The target was a fasciclin domain-containing protein from Bacteroidota, possibly just one domain of it.

Target sequence: MSTILQLANADRNLSTLIKGLKASNLEETLNGIGPFTILAPVNLAFGNLTLPDTFDNMIKQSTNNSKLSDILTYHVITGKKLLKDFKDGQKLQTVNGKELAVTVKDGVVRINGAKILSRDRQGSNGVVHSIDAVNLPTP

Starting minibinder, 70 residues: MKKTFRIRVRLPKKKKENMIRIQSVRLKSGNVLHIILRGNKVLQVGPGEAKVRSYDPKARTIDVEYEEDQ

The two are predicted to dock like this:
């Protein structure tokens, strides 16, 4: 059974995320003991991001590795959270230390407004859900 | 009942940064505690109601209070 890192690496829509995980030194963690739940933005979500610099440029510059770590750990939750485990109004504590807000309406789950696209991809050490937007932690 | 677990913390010799790291520890029960760090500082522990009771970076140990699920 594949780890959540292996599942994400096999998904061509998550290639930007994989580059970011490498730059932020999170690959070993996501291959390791879980359980973790990763809210994985698809490539288009990163492309839609409005930052002072593009996400691709941030990845290329090692001086940004701390900022990348803050952004990417905001998408990692300890524990195994399947779609059924997300409740409307719930707050999720992330590895970053800051919370995400869950909304559920008409069967659609959103995390800080980002819509879950692909769900419940279970690996040996957790769960992957893809999302349509990158959640940015507030300073 | 809540128990206190003393765990050895892996710290880098040089300041490794403002990057967040996760150290995961499997307890004898099979449950896993996560220690979340930035540099030599502990940000939080997880999952659930795990709570830092004390942290000694010189001794590289952390005491985590946690009540395991039944």
């Amino acid at each position: 059974m594949s780890t959540i890192l292996q599942l994400a690496n096999a998904d061509r829509n998550l290639s930007t995320l994989i580059k970011g995980l490498k730059a932020s030194n999170l690959e070993e963690t996501l291959n390791g003991i879980g359980p973790f739940t990763i809210l994985a933005p698809v490539n288009l979500a990163f492309g839609n991001l409005t930052l002072p610099d593009t996400f691709d440029n941030m990845i290329k510059q090692s001086t940004n590795n701390s900022k990348l770590s803050d952004i990417l750990t905001y998408h990692v939750i300890t524990g195994k959270k399947l779609l059924k485990d997300f409740k409307d109004g719930q707050k999720l504590q992330t590895v970053n230390g800051k919370e995400l807000a869950v909304t559920v309406k008409d069967g659609v789950v959103r995390i800080n407004g980002a819509k879950i696209l692909s769900r419940d991809r279970q690996g040996s050490n957790g769960v992957v859900h893809s999302i349509d937007a990158v959640n940015l932690p507030t300073p | 009942m809540k128990k206190t677990f003393r765990i050895r913390v892996r710290l880098p010799k040089k300041k490794k940064e403002n990057m967040i790291r996760i150290q995961s520890v499997r307890l004898k029960s099979g449950n896993v505690l996560h220690i979340i760090l930035r540099g030599n500082k502990v940000l939080q522990v997880g999952p659930g109601e795990a709570k830092v009771r004390s942290y000694d970076p010189k001794a590289r140990t952390i005491d985590v209070e946690y009540e395991e699920d039944q």

The site combined a largely hydrophobic patch (target T29, I33, F36 and V95), a polar helical stretch (N65 to T73) and accessible backbone around T94. The binder met it with strands 2 to 4 and the loop before strand 2. All structures and binding effects here came from computed models of the complex, not from measurements.

## Trial 1: I22A/S24M/R26W/Q44R

Binder I22 sat against target T29, F36 and V95, while binder S24 touched target I33 and R26 grazed it. Binder Q44 hydrogen-bonded to target Q93 and the T94 and V95 backbone. Introducing these replacements lowered predicted affinity, and no reliable pose emerged. Shrinking I22 may have left a cavity, but the blame could not be separated.

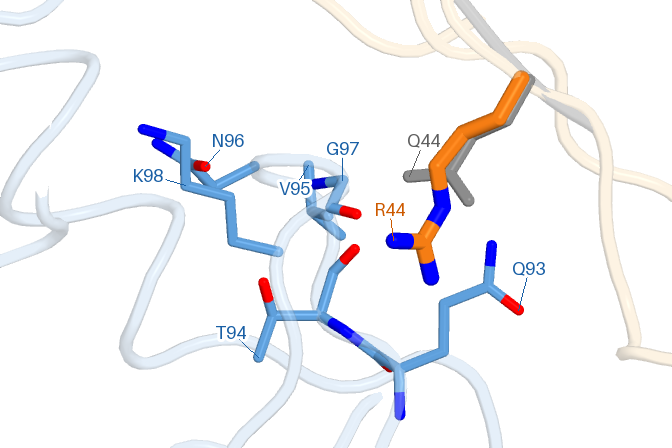
Q44R overlaid on the earlier pose, with the old side chain gray, the new one orange and target Q93 to K98 blue. Only one of the repeated predictions is pictured each time, with dashes for its possible hydrogen bonds; the text counts only contacts that most of the models share.

## Trial 2: M19D/R38Y

Binder M19, in the loop, lay against target S24, N65, S66 and S69, and R38 on strand 3 formed a salt bridge with target D70. With M19D/R38Y, the binder was predicted to bind less readily. Its placement became uncertain, plausibly because it lost both methionine packing and a charge pair.

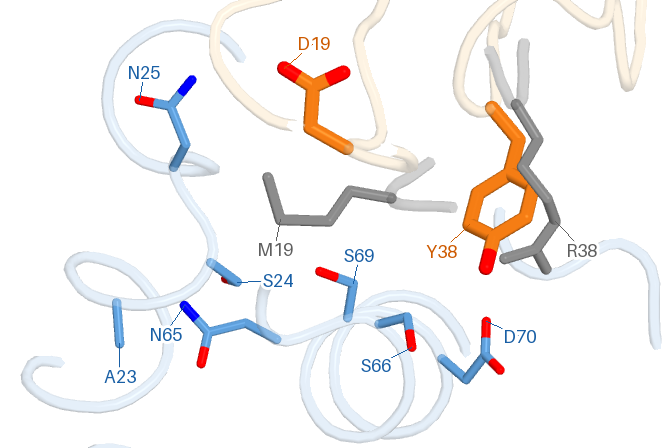
M19D/R38Y near target S24, N65, S66, S69 and D70.

## Trial 3: I62V

Binder I62, on strand 6, had no lasting target contact. My read on the prediction: probably no real difference in affinity. Valine also stayed off the interface, and the starting sequence remained the best design so far.

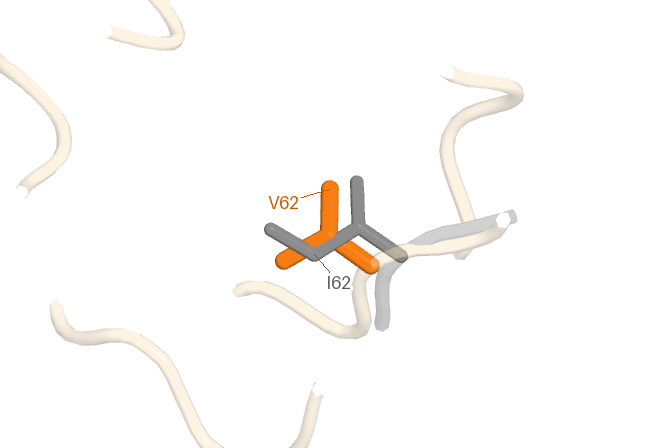
I62V, with no target residue close enough to show.

## Trial 4: G46R/T61I

Neither binder G46 on strand 4 nor T61 on strand 6 touched the target consistently. The predicted outcome for target engagement was an improvement. R46 now reached target T78 and Q93, while I61 stayed clear. The long arginine was the likelier contributor, though it was not tested alone. Both replacements were carried forward.

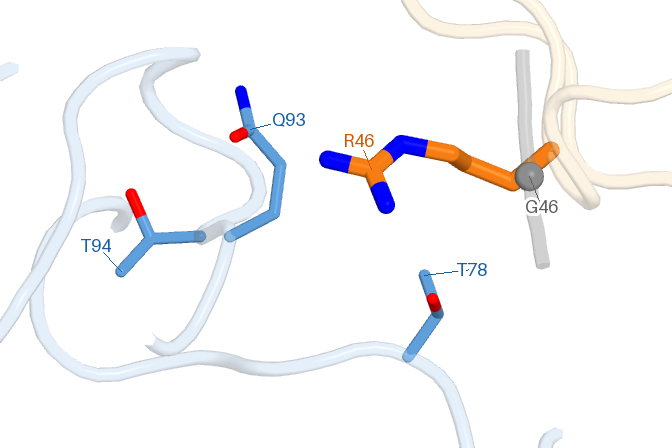
G46R beside target T78, Q93 and T94.

## Trial 5: I22N

Binder I22, on strand 2, nestled among target T29, F36 and V95. Introducing asparagine sharply lowered predicted affinity and left no dependable pose. An amide buried there would probably give up hydrogen bonds to water without finding good substitutes, and would cover the phenylalanine and valine poorly.

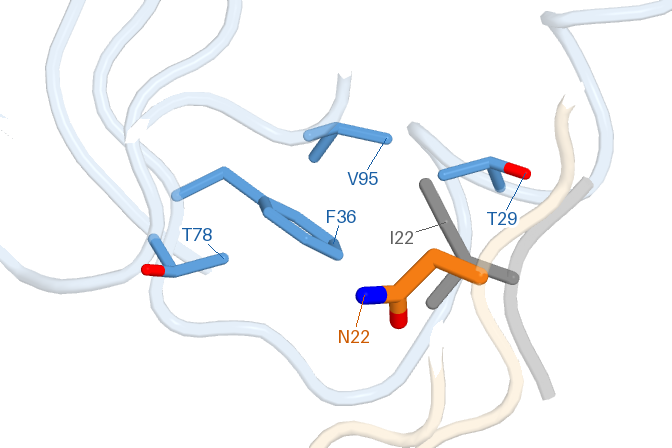
I22N among target T29, F36, T78 and V95.

## Trial 6: H34M

Binder H34, on strand 3, rested on target G34, F36 and T78. Carrying methionine, the binder was expected to bind less readily. M34 kept those neighbours and added target P35, so the contacts alone did not explain the loss. Perhaps a flat, rigid ring fitted better than a flexible chain.

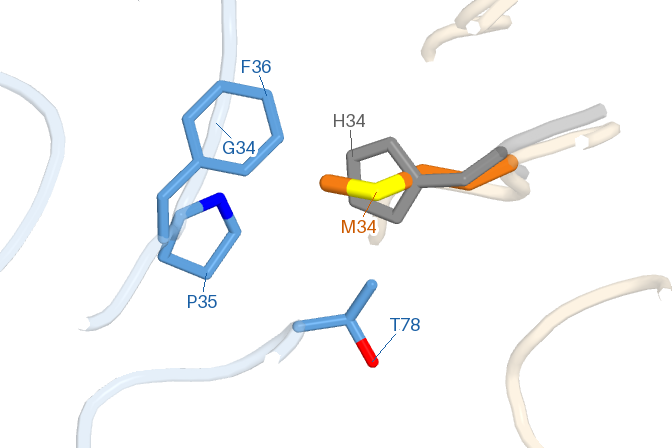
H34M against target G34, P35, F36 and T78.

## Trial 7: K15H

Binder K15, in the loop, made no persistent contact with the target. My read on the models: probably a gain in affinity. Histidine made none either, leaving the gain without a direct explanation. K15H joined the best design so far.

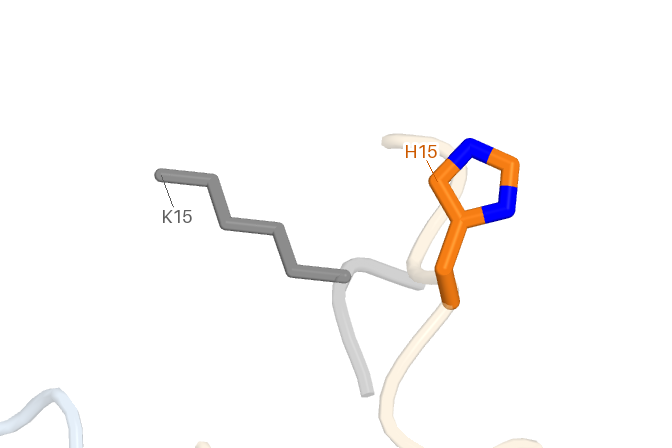
K15H, with the old binder overlaid on the new pose and no target residue nearby.

## Trial 8: Q44R

Binder Q44, on strand 4, hydrogen-bonded to the backbone of target T94 and V95. The computed outcome for engagement was essentially no change. Arginine bonded to the backbone of target V95 and N96 instead and leaned on G97. Binder N18 gained packing and R38 a hydrogen bond at target S66, but R46 left target Q93. These shifts may have cancelled out, and the variant was not kept.

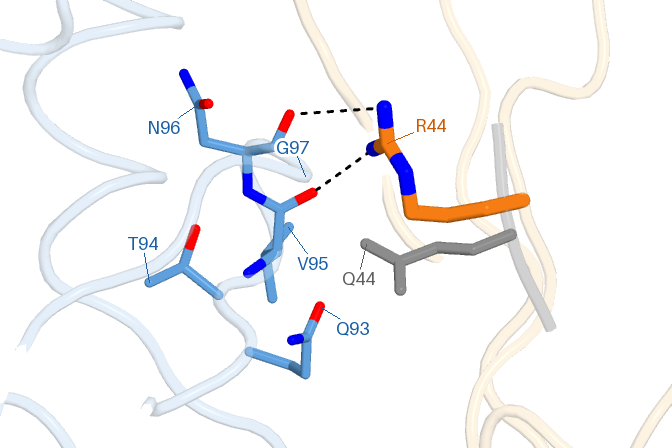
Q44R alongside target Q93 to G97.

## Trial 9: S24M/R26I/H34I/R38V

Binder S24 and, marginally, R26 touched target I33. Binder H34 covered target G34, F36 and T78, and R38 paired with target D70. Introducing this set greatly lowered predicted affinity, and the binder could not be placed reliably. Losing the histidine ring and the salt bridge together was a plausible cause, though neither was isolated.

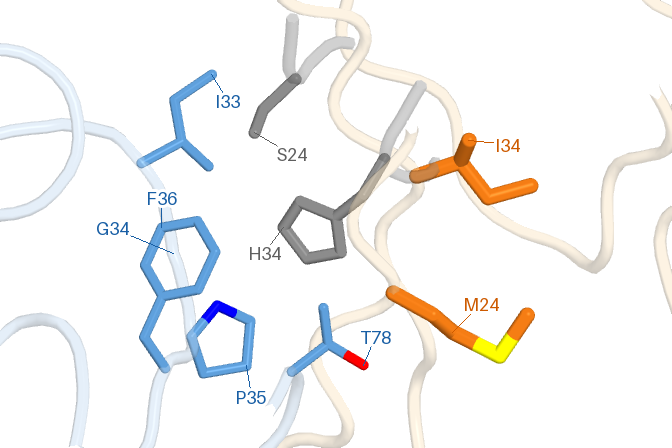
S24M/H34I overlaid on the earlier pose, near target I33 to F36 and T78.

## Trial 10: M19Q/I20M/I36M/R46M

Binder M19 touched target S24, N65 and S69, while I20 met target T73 and N96 and made a backbone hydrogen bond to S69. Binder I36 sat on target V95, and R46 on target T78 and Q93. So changed, the binder was predicted to bind far less readily, with no trustworthy pose. Swapping branched isoleucines for flexible methionines may have loosened the fit, but any of the replacements could have contributed.

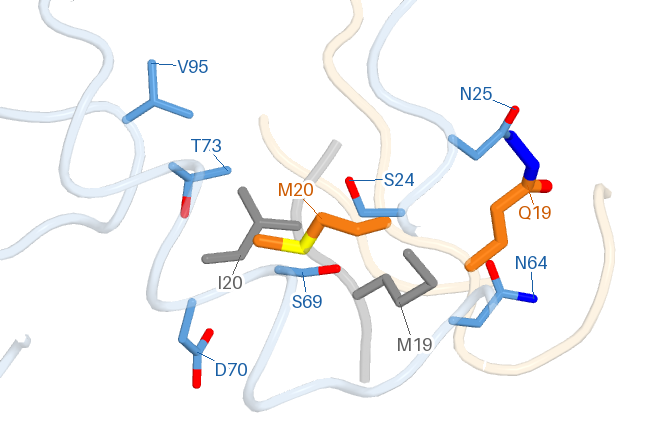
M19Q/I20M near target S24, S69, T73 and V95.

## Trial 11: R38K

Binder R38 was salt-bridged to target D70. My read on lysine: probably no real difference in predicted affinity. K38 preserved the bridge, suggesting that positive charge mattered more than the shape of the group carrying it. Arginine stayed.

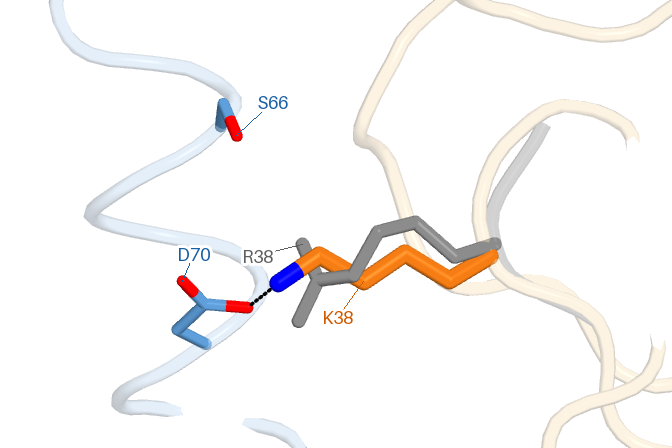
R38K facing target S66 and D70.

## Trial 12: M19I

Binder M19 lay across target S24, N65 and S69. The modelled outcome for engagement was about the same. Isoleucine lost target S24 but held N65 and S69, so another hydrophobic side chain of similar size apparently sufficed. Methionine was retained.

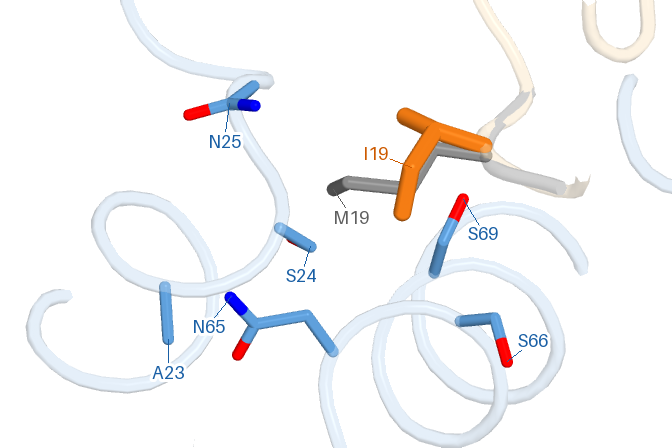
M19I beside target S24, N65 and S69.

## Trial 13: R26W

Binder R26, on strand 2, only brushed target I33. Introducing tryptophan lowered predicted affinity. W26 made fuller contact with target I33, so lost packing was not the explanation. A large ring at the rim may have remained too exposed to be worthwhile.

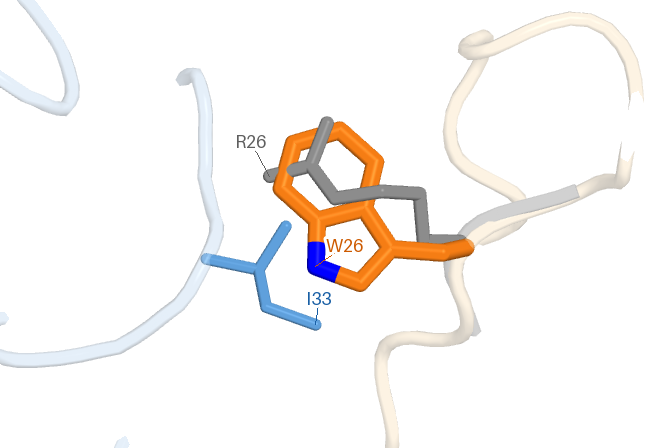
R26W next to target I33.

## Trial 14: K14P/N18E/Q44R/I62V

Binder K14 and I62 had no regular target partners. Binder N18 made a backbone hydrogen bond to target S66, and Q44 bonded to the backbone of target T94 and V95. With these replacements, the binder was predicted to bind more readily, and it became the best design so far.

E18 rested against target S66, and R44 again bonded to the target V95 and N96 backbone and touched G97. Binder R38 gained a hydrogen bond to target S66, and R46 traded target Q93 for a bond to the T94 backbone. P14 and V62 stayed off the interface. Since Q44R and I62V had each been neutral alone, the gain probably needed the loop changes or the combination, perhaps with proline stiffening the loop.

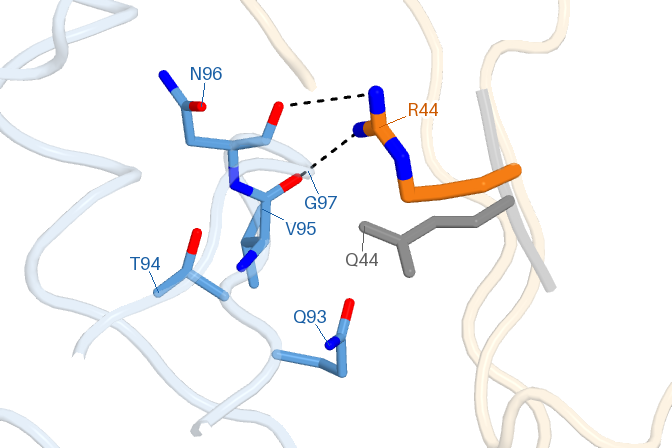
Q44R with target Q93 to G97.

## Trial 15: E18Q/M19Y/I36K/R38E

Binder E18 touched target S66, M19 touched target S24 and N65, and I36 covered target V95. Binder R38 engaged target S66 and D70. My read on the prediction: probably a large loss in affinity. No convincing complex formed. Glutamate could have repelled target D70, and lysine would have put a charge against hydrophobic target V95, though the individual effects were unknown.

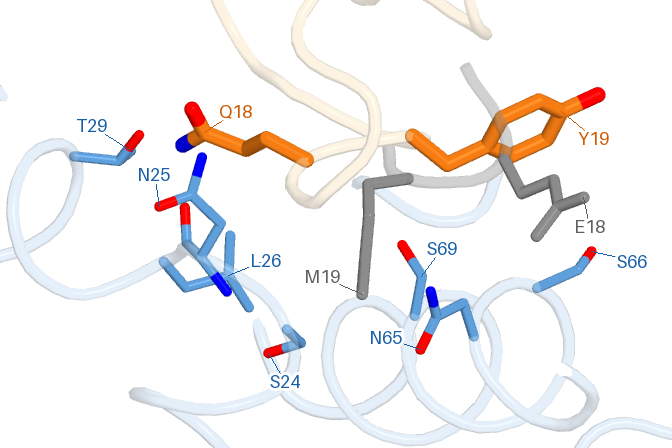
E18Q/M19Y overlaid on the earlier pose, near target S24, N65, S66 and S69.

## Trial 16: K13D/R44F/R46N/I61V

Binder K13 and I61 lacked stable contacts. Binder R44 engaged target V95 to G97, and R46 touched target T78 and bonded to the T94 backbone. The predicted outcome for engagement was no real change, and the set was dropped. F44 lay over target V95 to G97 and N46 kept target T78, both without the hydrogen bonds. Binder K16 and R26 gained contact with target N25 and I33, respectively, so packing may have compensated.

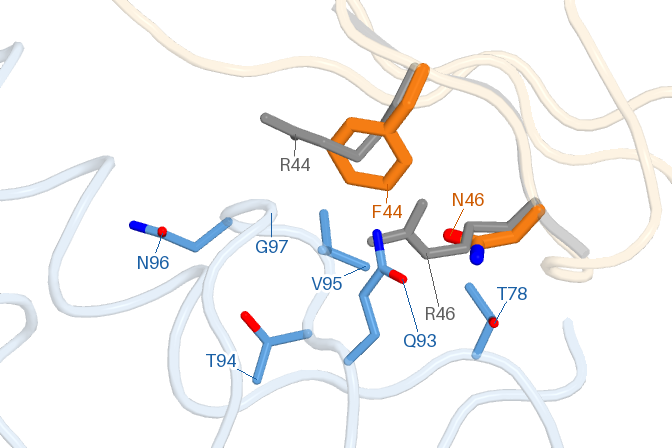
R44F/R46N against target T78 and Q93 to G97.

## Trial 17: F5R

Binder F5, on strand 1, lay away from the target. Introducing arginine kept predicted affinity about level. It did not reach the target either, which probably explained why so different a side chain mattered so little. It was not adopted.

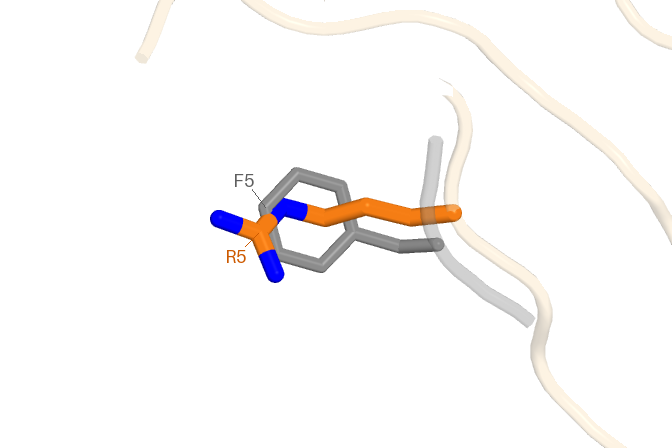
F5R, with no target residue in range.

## Trial 18: K16E

Binder K16, in the loop, had no consistent target partner. With glutamate there, the binder was predicted to bind more readily. E16 hydrogen-bonded to target N25, and binder K13 formed a salt bridge with target E28. Reversing a charge in this lysine-rich loop may have helped it settle against the target. K16E was carried forward.

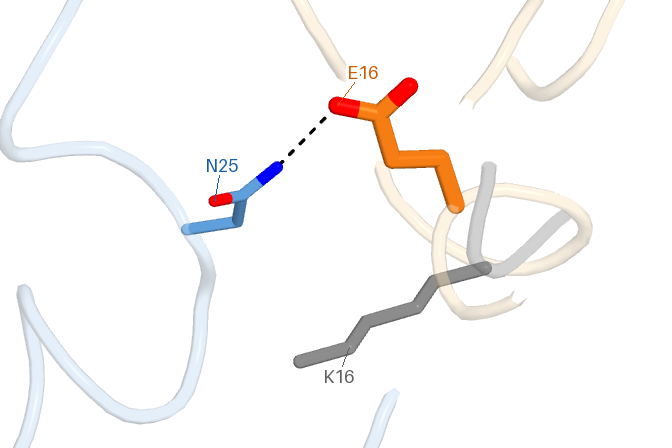
K16E beside target N25.

## Trial 19: E16H/E18T/I22V/R38Y

Binder E16 bonded to target N25, E18 touched target S66, I22 met target T29, F36 and V95, and R38 held target S66 and D70. My read on the models: probably a large loss in affinity.

V22 kept the same neighbours, but H16 touched target N25 without a hydrogen bond, and T18 and Y38 only skimmed target S66. The salt bridges to target D70 and E28 vanished, and binder M19 left target S69, although V32 gained target P35. The lost polar contacts seemed the likeliest cause, with no single replacement isolated.

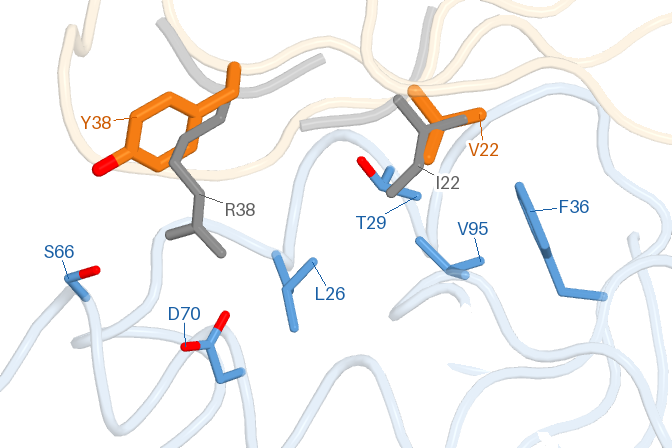
I22V/R38Y with target T29, F36, S66, D70 and V95.

## The resulting design and what the target favored

The overall best came from trial 18 and carried K14P/K15H/K16E/N18E/Q44R/G46R/T61I/I62V. Its interface was modelled with confidence, and its predicted binding was far better than that of the start.

Final sequence: MKKTFRIRVRLPKPHEEEMIRIQSVRLKSGNVLHIILRGNKVLRVRPGEAKVRSYDPKARIVDVEYEEDQ

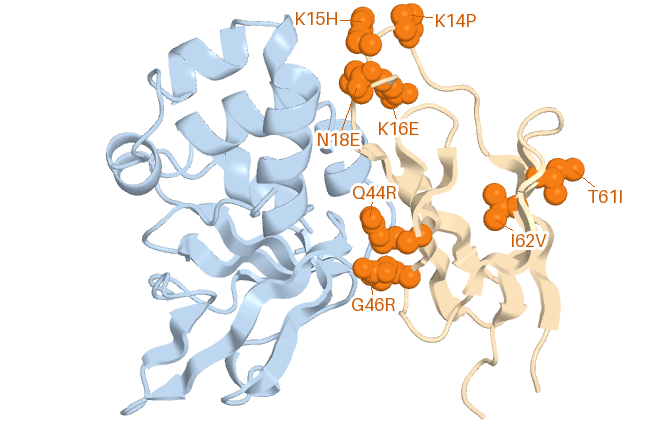
The final complex, with the target pale blue, the binder pale orange and side chains changed from the start as orange spheres.

The predictions favored a hydrophobic centre, with binder I22 against target T29, F36 and V95. Binder I20 and I36 flanked it, though they were only changed in groups. Histidine did better than methionine at binder position 34, and position 19 accepted methionine or isoleucine. Position 38 favored arginine or lysine opposite target D70: every variant without that charge fared worse, although each carried other replacements too.

At the edges, the models favored binder E16 reaching target N25, with K13 pairing with target E28. A side chain at binder position 46 that reached target T78 appeared useful, while position 44 tolerated glutamine, arginine and, within a group, phenylalanine. The predictions argued against a polar residue like asparagine at binder position 22, tryptophan at 26, and changing several central contacts at once.